How does a small protein hold on to a surface where greasy side chains lie beside charged ones? It has to cover the first kind without stranding the second away from water. That is the problem posed by our target, a phage head-tail adapter protein from Bacillota, and we approach it with a 94-residue minibinder. Nothing here is measured; every statement about binding is inferred from computed structures.

The target sequence: MRYDTPIFFQKIEHGAYDAATGNYGPQTISETRRMASVFDTGVDMMRLIYGRIEDGSVTAHIQNHYDRAFDRIRIGEKLYKVERARNLRHKQTFVLTEVQE

The starting binder: GPEDLTEEEKSLLRGVLALAWLDSEEEERRLRAILRGMPPEERNAFISIVEAYLGASDGSPSRDAAEIVSEFFDDEDEARAALRRYLRLAREQQ

A model of the two together, with the target as the first chain:
């Protein structure tokens, strides 16, 4: 039971500019789900390497490569940015830090 | 038994493996910085975990360690080669 956490790759699409109104249309977010193995990365080590890191860093592993463009990852109600990604032969690893946006 | 790592030991092993992948000179430098900056008791714990993993005479490391290692490497031979390097670097920081 190692890949039991759903994670969601989010792609943010900016609204198109409407020259007639001078406004942008609404932003949309699309999500793609992958099942992942998710663990805490270790806050003390993140601080040693990156200086100041917010609590909530996690490492996520997926069983294949996610090859589409994306902006961030959602896990539950929390949003994460990718600090590092590594492609193994088949699997992919992400070191993630929580963002507030 | 085969489930013999504490939550603290699992977090330590994951943290080192997540943050240093030994793919380049930069990654090796990152691993050295991690190992140098950690408290000596944590560095010693990491050494002990890796020594136990590598020294399993019948290829039966602890279940917890094997699970974690398998997340960061494609196969056992690659994992063991990398862990020998991690161990050497950790001992150098003593």
């Amino acid at each position: 039971m190692r890949y039991d956490t759903p994670i969601f790759f989010q792609k943010i699409e900016h609204g198109a500019y409407d020259a007639a109104t001078g406004n942008y249309g609404p932003q949309t977010i699309s999500e793609t789900r992958r099942m992942a193995s998710v663990f805490d990365t270790g806050v003390d080590m993140m601080r040693l390497i990156y200086g100041r890191i917010e609590d909530g860093s996690v490492t996520a592993h997926i069983q294949n490569h996610y090859d589409r463009a994306f902006d961030r990852i959602r896990i539950g109600e929390k949003l994460y940015k990718v600090e590092r990604a590594r492609n193994l032969r088949h699997k992919q690893t992400f070191v993630l830090t929580e963002v507030q946006e | 038994g085969p489930e013999d790592l504490t939550e603290e030991e699992k977090s330590l092993l994951r943290g080192v493996l997540a943050l240093a992948w030994l793919d380049s000179e930069e990654e090796e430098r990152r691993l050295r910085a991690i190992l140098r900056g950690m408290p000596p008791e944590e560095r010693n714990a990491f050494i002990s975990i890796v020594e136990a993993y590598l020294g399993a005479s019948d290829g039966s490391p602890s279940r917890d360690a094997a699970e974690i290692v398998s997340e960061f490497f494609d196969d056992e031979d690659e994992a063991r080669a990398a862990l020998r390097r991690y161990l050497r670097l950790a001992r150098e920081q003593q």

Each mutant is compared with the reference, the best design so far. Edited residues belong to the binder, and the residues they touch belong to the target.

We begin with Ser11Tyr + Ile34His. Ser11 has no steady contact, while Ile34, in the binder's second helix, rests on Met45 and Ile49. Predicted binding is sharply reduced, and no reliable pose emerges. A polar histidine may suit that greasy patch poorly.

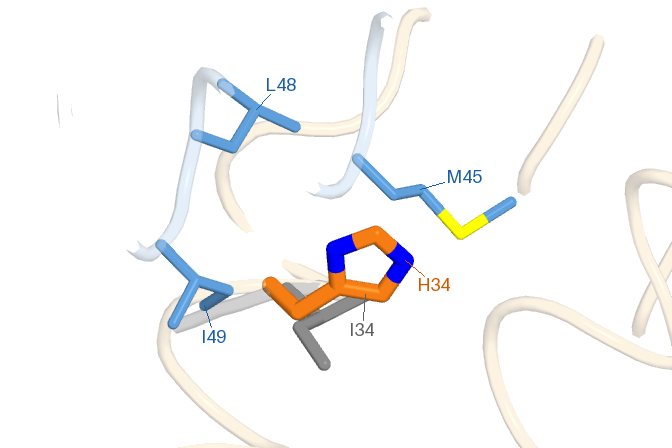
Ile34His, overlaid on the earlier pose near target Met45, Leu48 and Ile49, with the old side chain gray, the new one orange and the target blue. These views use one predicted model apiece and draw its polar contacts as dashes; a bond that most other predictions lack is treated as absent in the text.

Take Leu19Glu + Glu27Gln. Leu19, in the first helix, nestles against Thr41, Met45, Met46 and Val95, and Glu27 forms a salt bridge with Arg84. This mutant is predicted to bind far worse, with no credible placement. Burying a charge and losing an ion pair could both contribute.

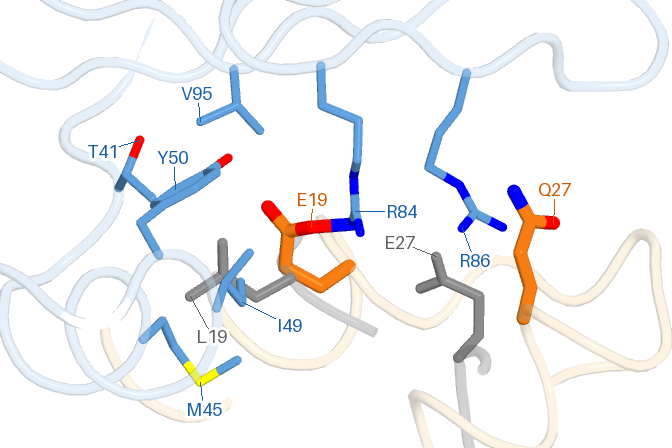
Leu19Glu + Glu27Gln near target Thr41, Met45, Arg84 and Val95.

Trp21Asp + Asp74Met alters two loops. Trp21 lies along Arg84, Ala85 and Arg86; Asp74 touches Leu88 and hydrogen-bonds to the Arg89 backbone. The calculation strongly disfavors the pair and leaves the complex uncertain. Aspartate might complement arginine's charge, but probably cannot replace tryptophan's broad face.

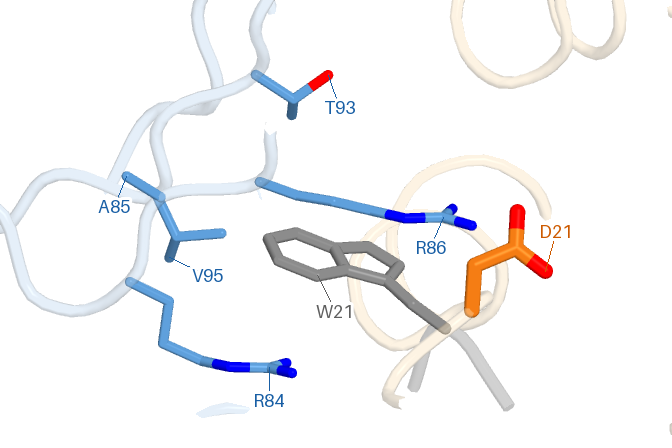
Trp21Asp, overlaid on the earlier pose beside target Arg84, Ala85 and Arg86.

With Leu19Lys + Ile68Leu we revisit the leucine among the methionines; Ile68 has no lasting partner. The edits are expected to hurt badly, and docking is unresolved. A positive charge seems no more welcome there than a negative one.

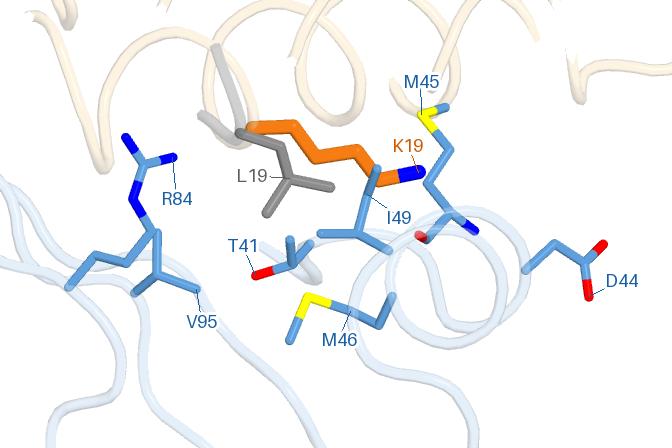
Leu19Lys, overlaid on the earlier pose among target Thr41, Met45, Met46 and Val95.

Now Ala18Ser + Glu67Asp. Ala18 sits against Thr59, and Glu67, in the fourth helix, grazes Arg2. Predicted binding is improved, and this becomes the reference. Ser18 hydrogen-bonds to Thr59 and makes a backbone hydrogen bond with Arg84, while Asp67 only brushes Met1. Pairing two hydroxyls is a plausible benefit, though neither edit is tested alone.

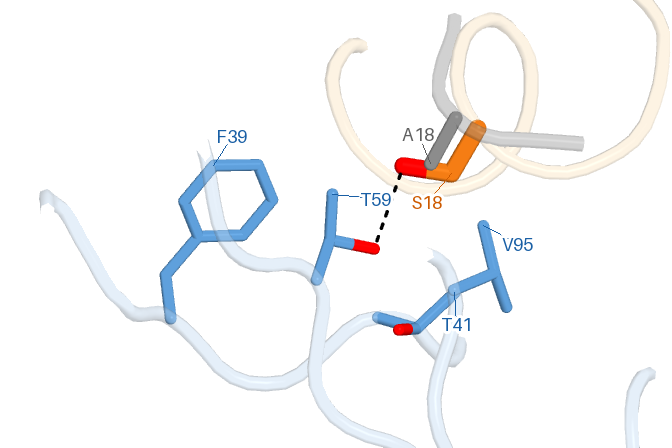
Ala18Ser near target Phe39, Thr41 and Thr59.

Consider Arg30Ala + Glu71Asn. Arg30 is near the like-charged Arg84, while Glu71 touches Met1 and hydrogen-bonds to Tyr3 and, through the backbone, His61. The mutant is predicted to bind much worse and has no dependable pose. Any relief from repulsion is apparently outweighed.

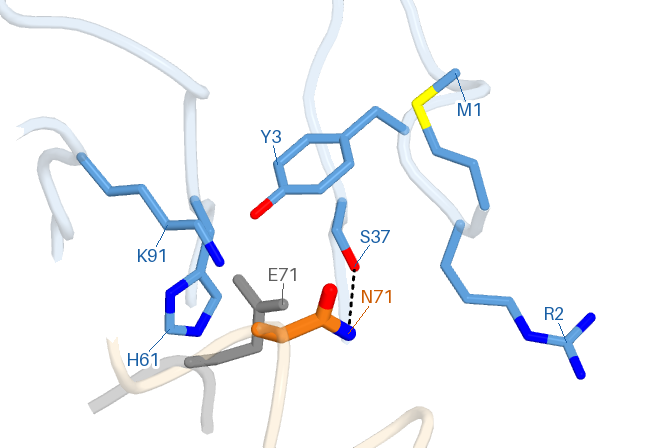
Glu71Asn near target Met1, Tyr3 and His61.

In Ile34Leu + Phe72Ala, the isoleucine currently touches Ile49, and the phenylalanine lies against Phe39 and His61. Predicted binding drops steeply, leaving no trustworthy complex. Removing a ring from between aromatic neighbors is the likelier cause.

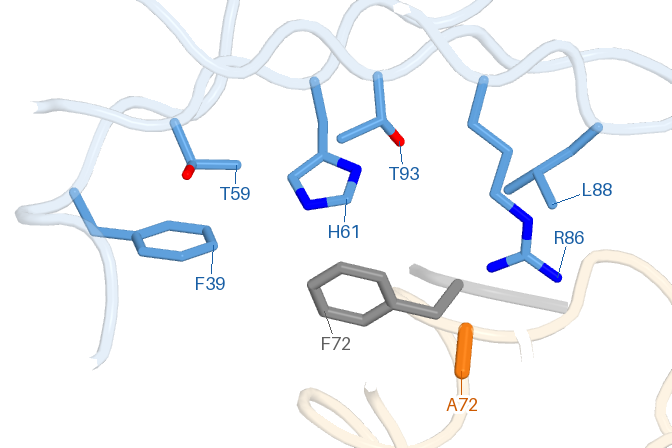
Phe72Ala near target Phe39, Thr59 and His61.

Ile68Leu + Ser70Tyr changes a residue that skims Met1 and one that makes a backbone hydrogen bond with Lys91. It is heavily disfavored by the calculation, with no settled pose. The contacts offer no clear explanation.

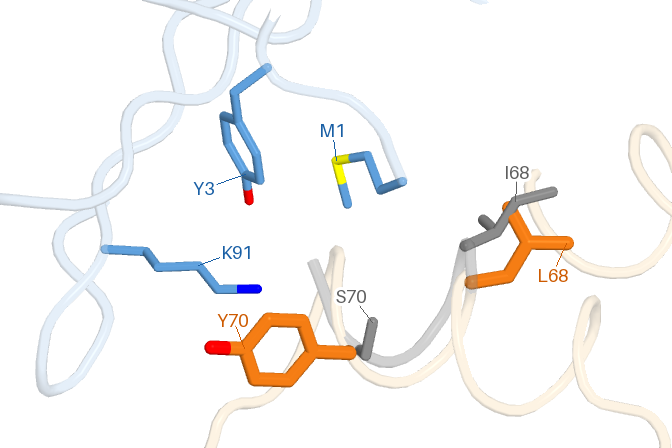
Ile68Leu + Ser70Tyr near target Met1, Tyr3 and Lys91.

Glu27Arg + Glu71Val replaces the partner of Arg84 and the glutamate beside Met1, Tyr3 and His61. Predicted binding is greatly reduced. The pose shifts, Arg27 finds no steady partner, Val71 keeps only His61, and binder Ser18 loses its hydrogen bonds. Turning attraction to Arg84 into repulsion may drive the movement.

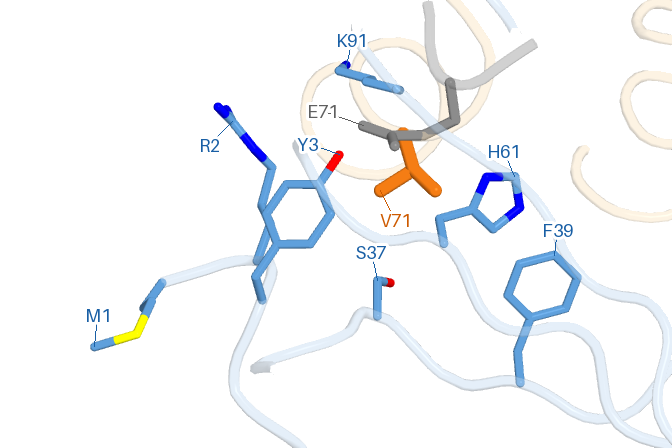
Glu71Val near target Met1, Tyr3 and His61.

What about Glu27Gln + Ser70Gln, at the salt bridge to Arg84 and the backbone link to Lys91? This mutant is predicted to bind far worse and cannot be placed reliably. Glutamine has glutamate's shape without its charge, so the missing ion pair is a natural suspect.

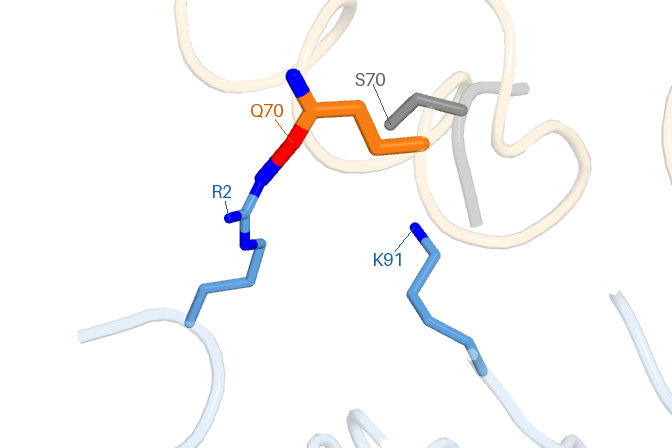
Ser70Gln near target Arg2 and Lys91.

Glu71Val + Phe73Asn edits the partner of Tyr3 and a loop residue lightly touching Arg86, Leu88 and Lys91. It is expected to hurt considerably. Val71 contacts Met1 and His61 without the old hydrogen bonds, Asn73 remains peripheral, and binder Asp23 loses a salt bridge to Arg86. The damage may therefore extend beyond the edited positions.

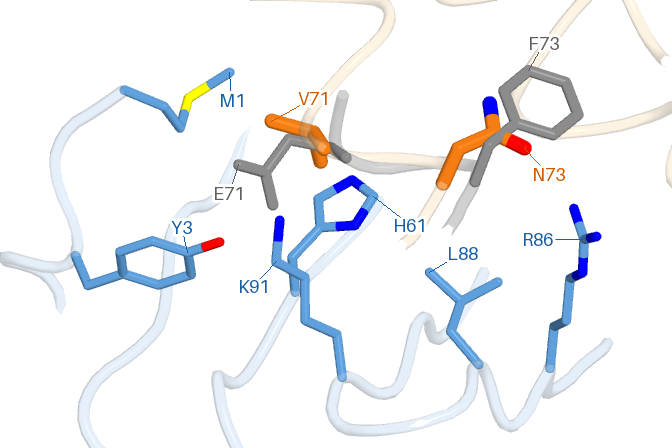
Glu71Val + Phe73Asn near target Met1, His61, Leu88 and Lys91.

Arg14Asn + Arg30Ala removes two arginines, one leaning on Phe39 and one near Arg84. The calculation strongly disfavors it and finds no convincing pose. Arginine also offers a long packing surface, which these shorter residues may fail to supply.

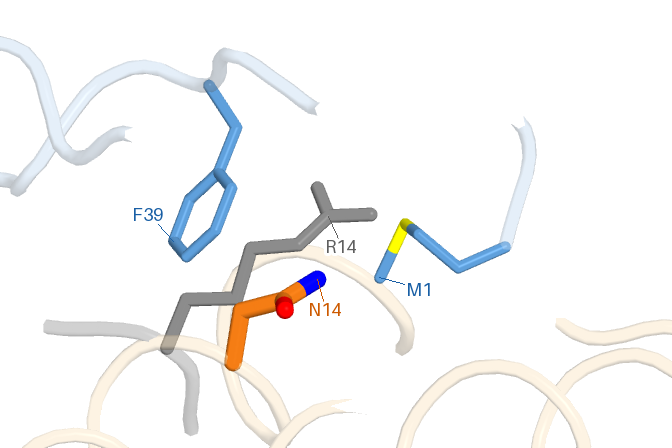
Arg14Asn near target Met1 and Phe39.

Next is Leu19Asp + Glu71Leu. Leu19 here contacts Thr41, Met46 and Tyr50, and Glu71 still meets Met1, Tyr3 and His61. Predicted binding is severely reduced. Leu71 reaches Phe39 and His61, but Asp19 scarcely reaches Met45, suggesting that a short, charged residue leaves the greasy patch uncovered.

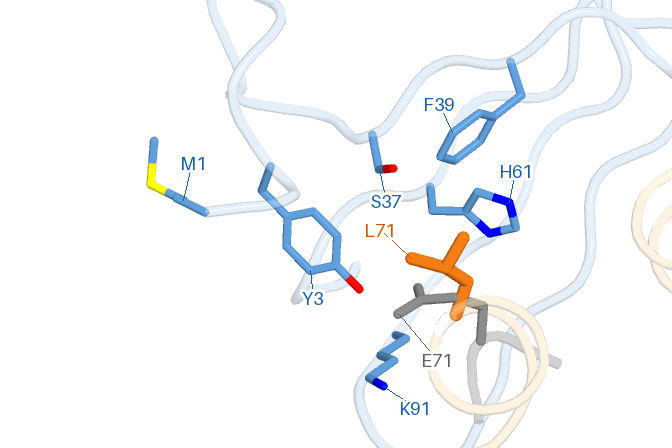
Glu71Leu near target Tyr3, Phe39 and His61.

Ile34Leu + Glu71Pro returns to the residue on Ile49 and the glutamate bonded to Tyr3 and His61. The mutant is predicted to bind far better and becomes the reference. Leu34 spans Met45 and Ile49, Pro71 sits against Met1 and His61, and binder Leu12 gains Met45. Glutamate's hydrogen bonds are evidently dispensable. Since asparagine, valine and leucine at 71 all appear in disfavored mutants, proline's rigid ring may matter, but the credit could also lie with Leu34.

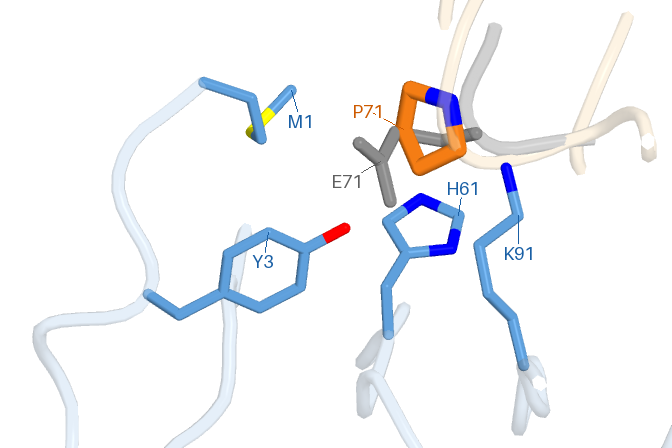
Glu71Pro near target Met1, Tyr3 and His61.

Leu19Glu + Phe72Glu puts acids in place of the leucine on Met45 and Met46 and the ring on Phe39 and His61. Predicted binding falls a long way. Glu19 pairs with Arg84 and Glu72 hydrogen-bonds to His61, yet binder Leu12 and Val16 both leave Met45. The new polar bonds apparently cannot repay the lost packing.

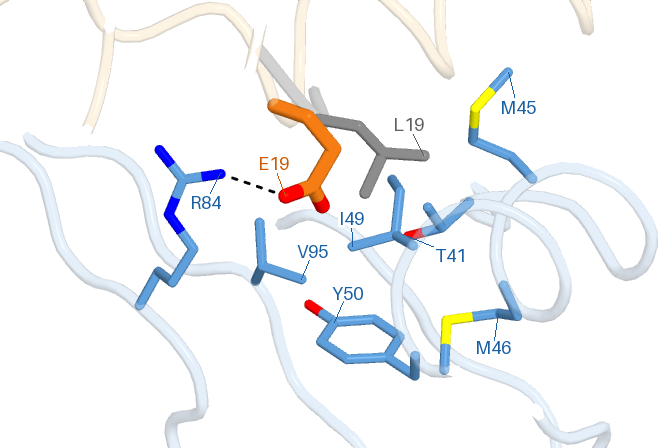
Leu19Glu near target Met45, Ile49 and Arg84.

In Asp23Leu + Phe73Arg, the aspartate pairs with Arg86 and the phenylalanine has a backbone hydrogen bond with Lys91. These edits are expected to hurt greatly, and no secure pose results. Removing an acid and adding a base probably both suit this positive surface poorly.

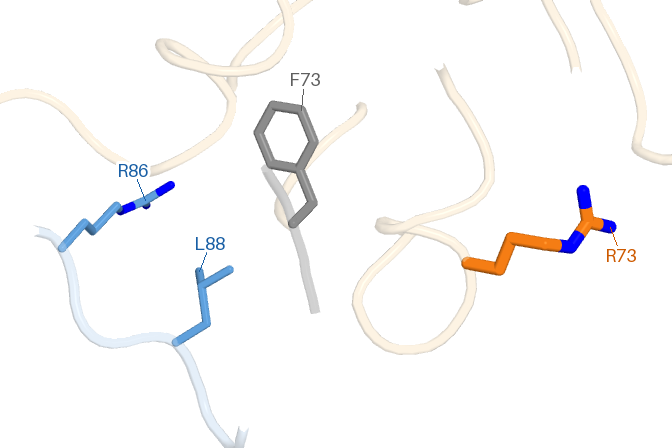
Phe73Arg, overlaid on the earlier pose near target Arg86 and Leu88.

Gly15Leu + Gly37Asn enlarges two glycines, one grazing Thr41 and Met45, the other Leu48. The mutant is predicted to bind worse. Asn37 has no steady contact. Leu15 meets Thr41, Gly42 and Met45, but binder Leu12 and Val16 lose Met45 and Leu19 loses Thr41, as if the added bulk displaces its neighbors.

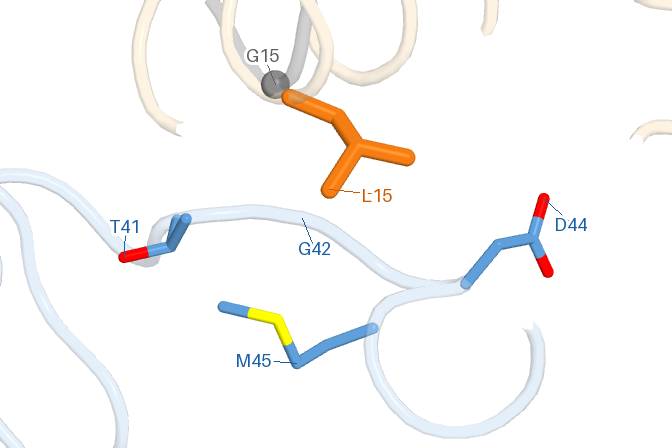
Gly15Leu near target Thr41, Gly42 and Met45.

Then comes Ala33Ile + Ser70Gln. Ala33 just reaches Ile49, and Ser70 has its backbone bond with Lys91. The calculation favors this mutant, which becomes the reference. Ile33 now rests on Ile49, as does binder Leu19, while Gln70 preserves the Lys91 bond. Fuller coverage of Ile49 is the likely benefit. Gln70 is tolerated here, which points further toward Glu27Gln in their earlier pairing.

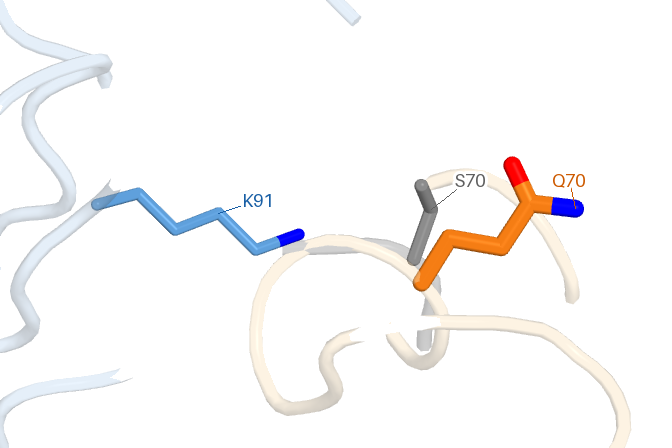
Ser70Gln beside target Lys91.

That design is the overall best, carrying Ala18Ser + Ala33Ile + Ile34Leu + Glu67Asp + Ser70Gln + Glu71Pro. It has a confidently modelled interface and is predicted to bind far better than the start.

Its sequence: GPEDLTEEEKSLLRGVLSLAWLDSEEEERRLRILLRGMPPEERNAFISIVEAYLGASDGSPSRDAADIVQPFFDDEDEARAALRRYLRLAREQQ

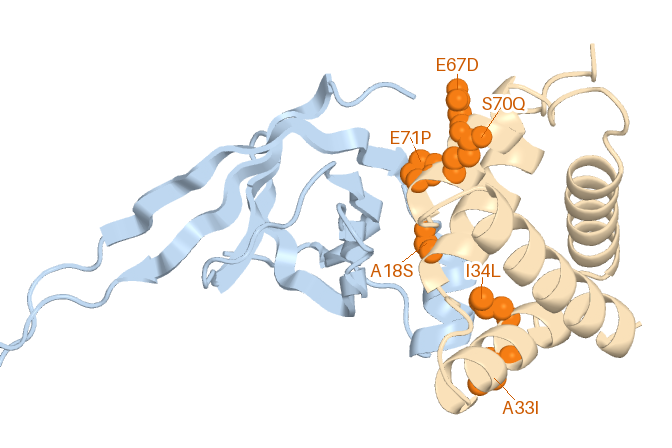
The final complex, with the target pale blue, the binder pale orange and the changed side chains as orange spheres.

So what does this target want? With the caution that edits always come in pairs, the predictions favor aliphatic side chains at binder positions 12, 16, 19, 33 and 34, covering the target's helical patch around Met45 and Ile49. Against the target's strands, they favor binder Trp21 along Arg84 to Arg86, Phe72 on Phe39 and His61, a small hydroxyl at 18 for Thr59, and proline at 71. Acids at binder 23 and 27 answer target Arg86 and Arg84, while binder Asp74 holds the target loop at Arg89, and binder Arg14 and Arg30 add packing. The predictions argue against charge at 19, bulk at 15, loss of the aromatic rings at 21 and 72, and removal of the acids that face the target's arginines.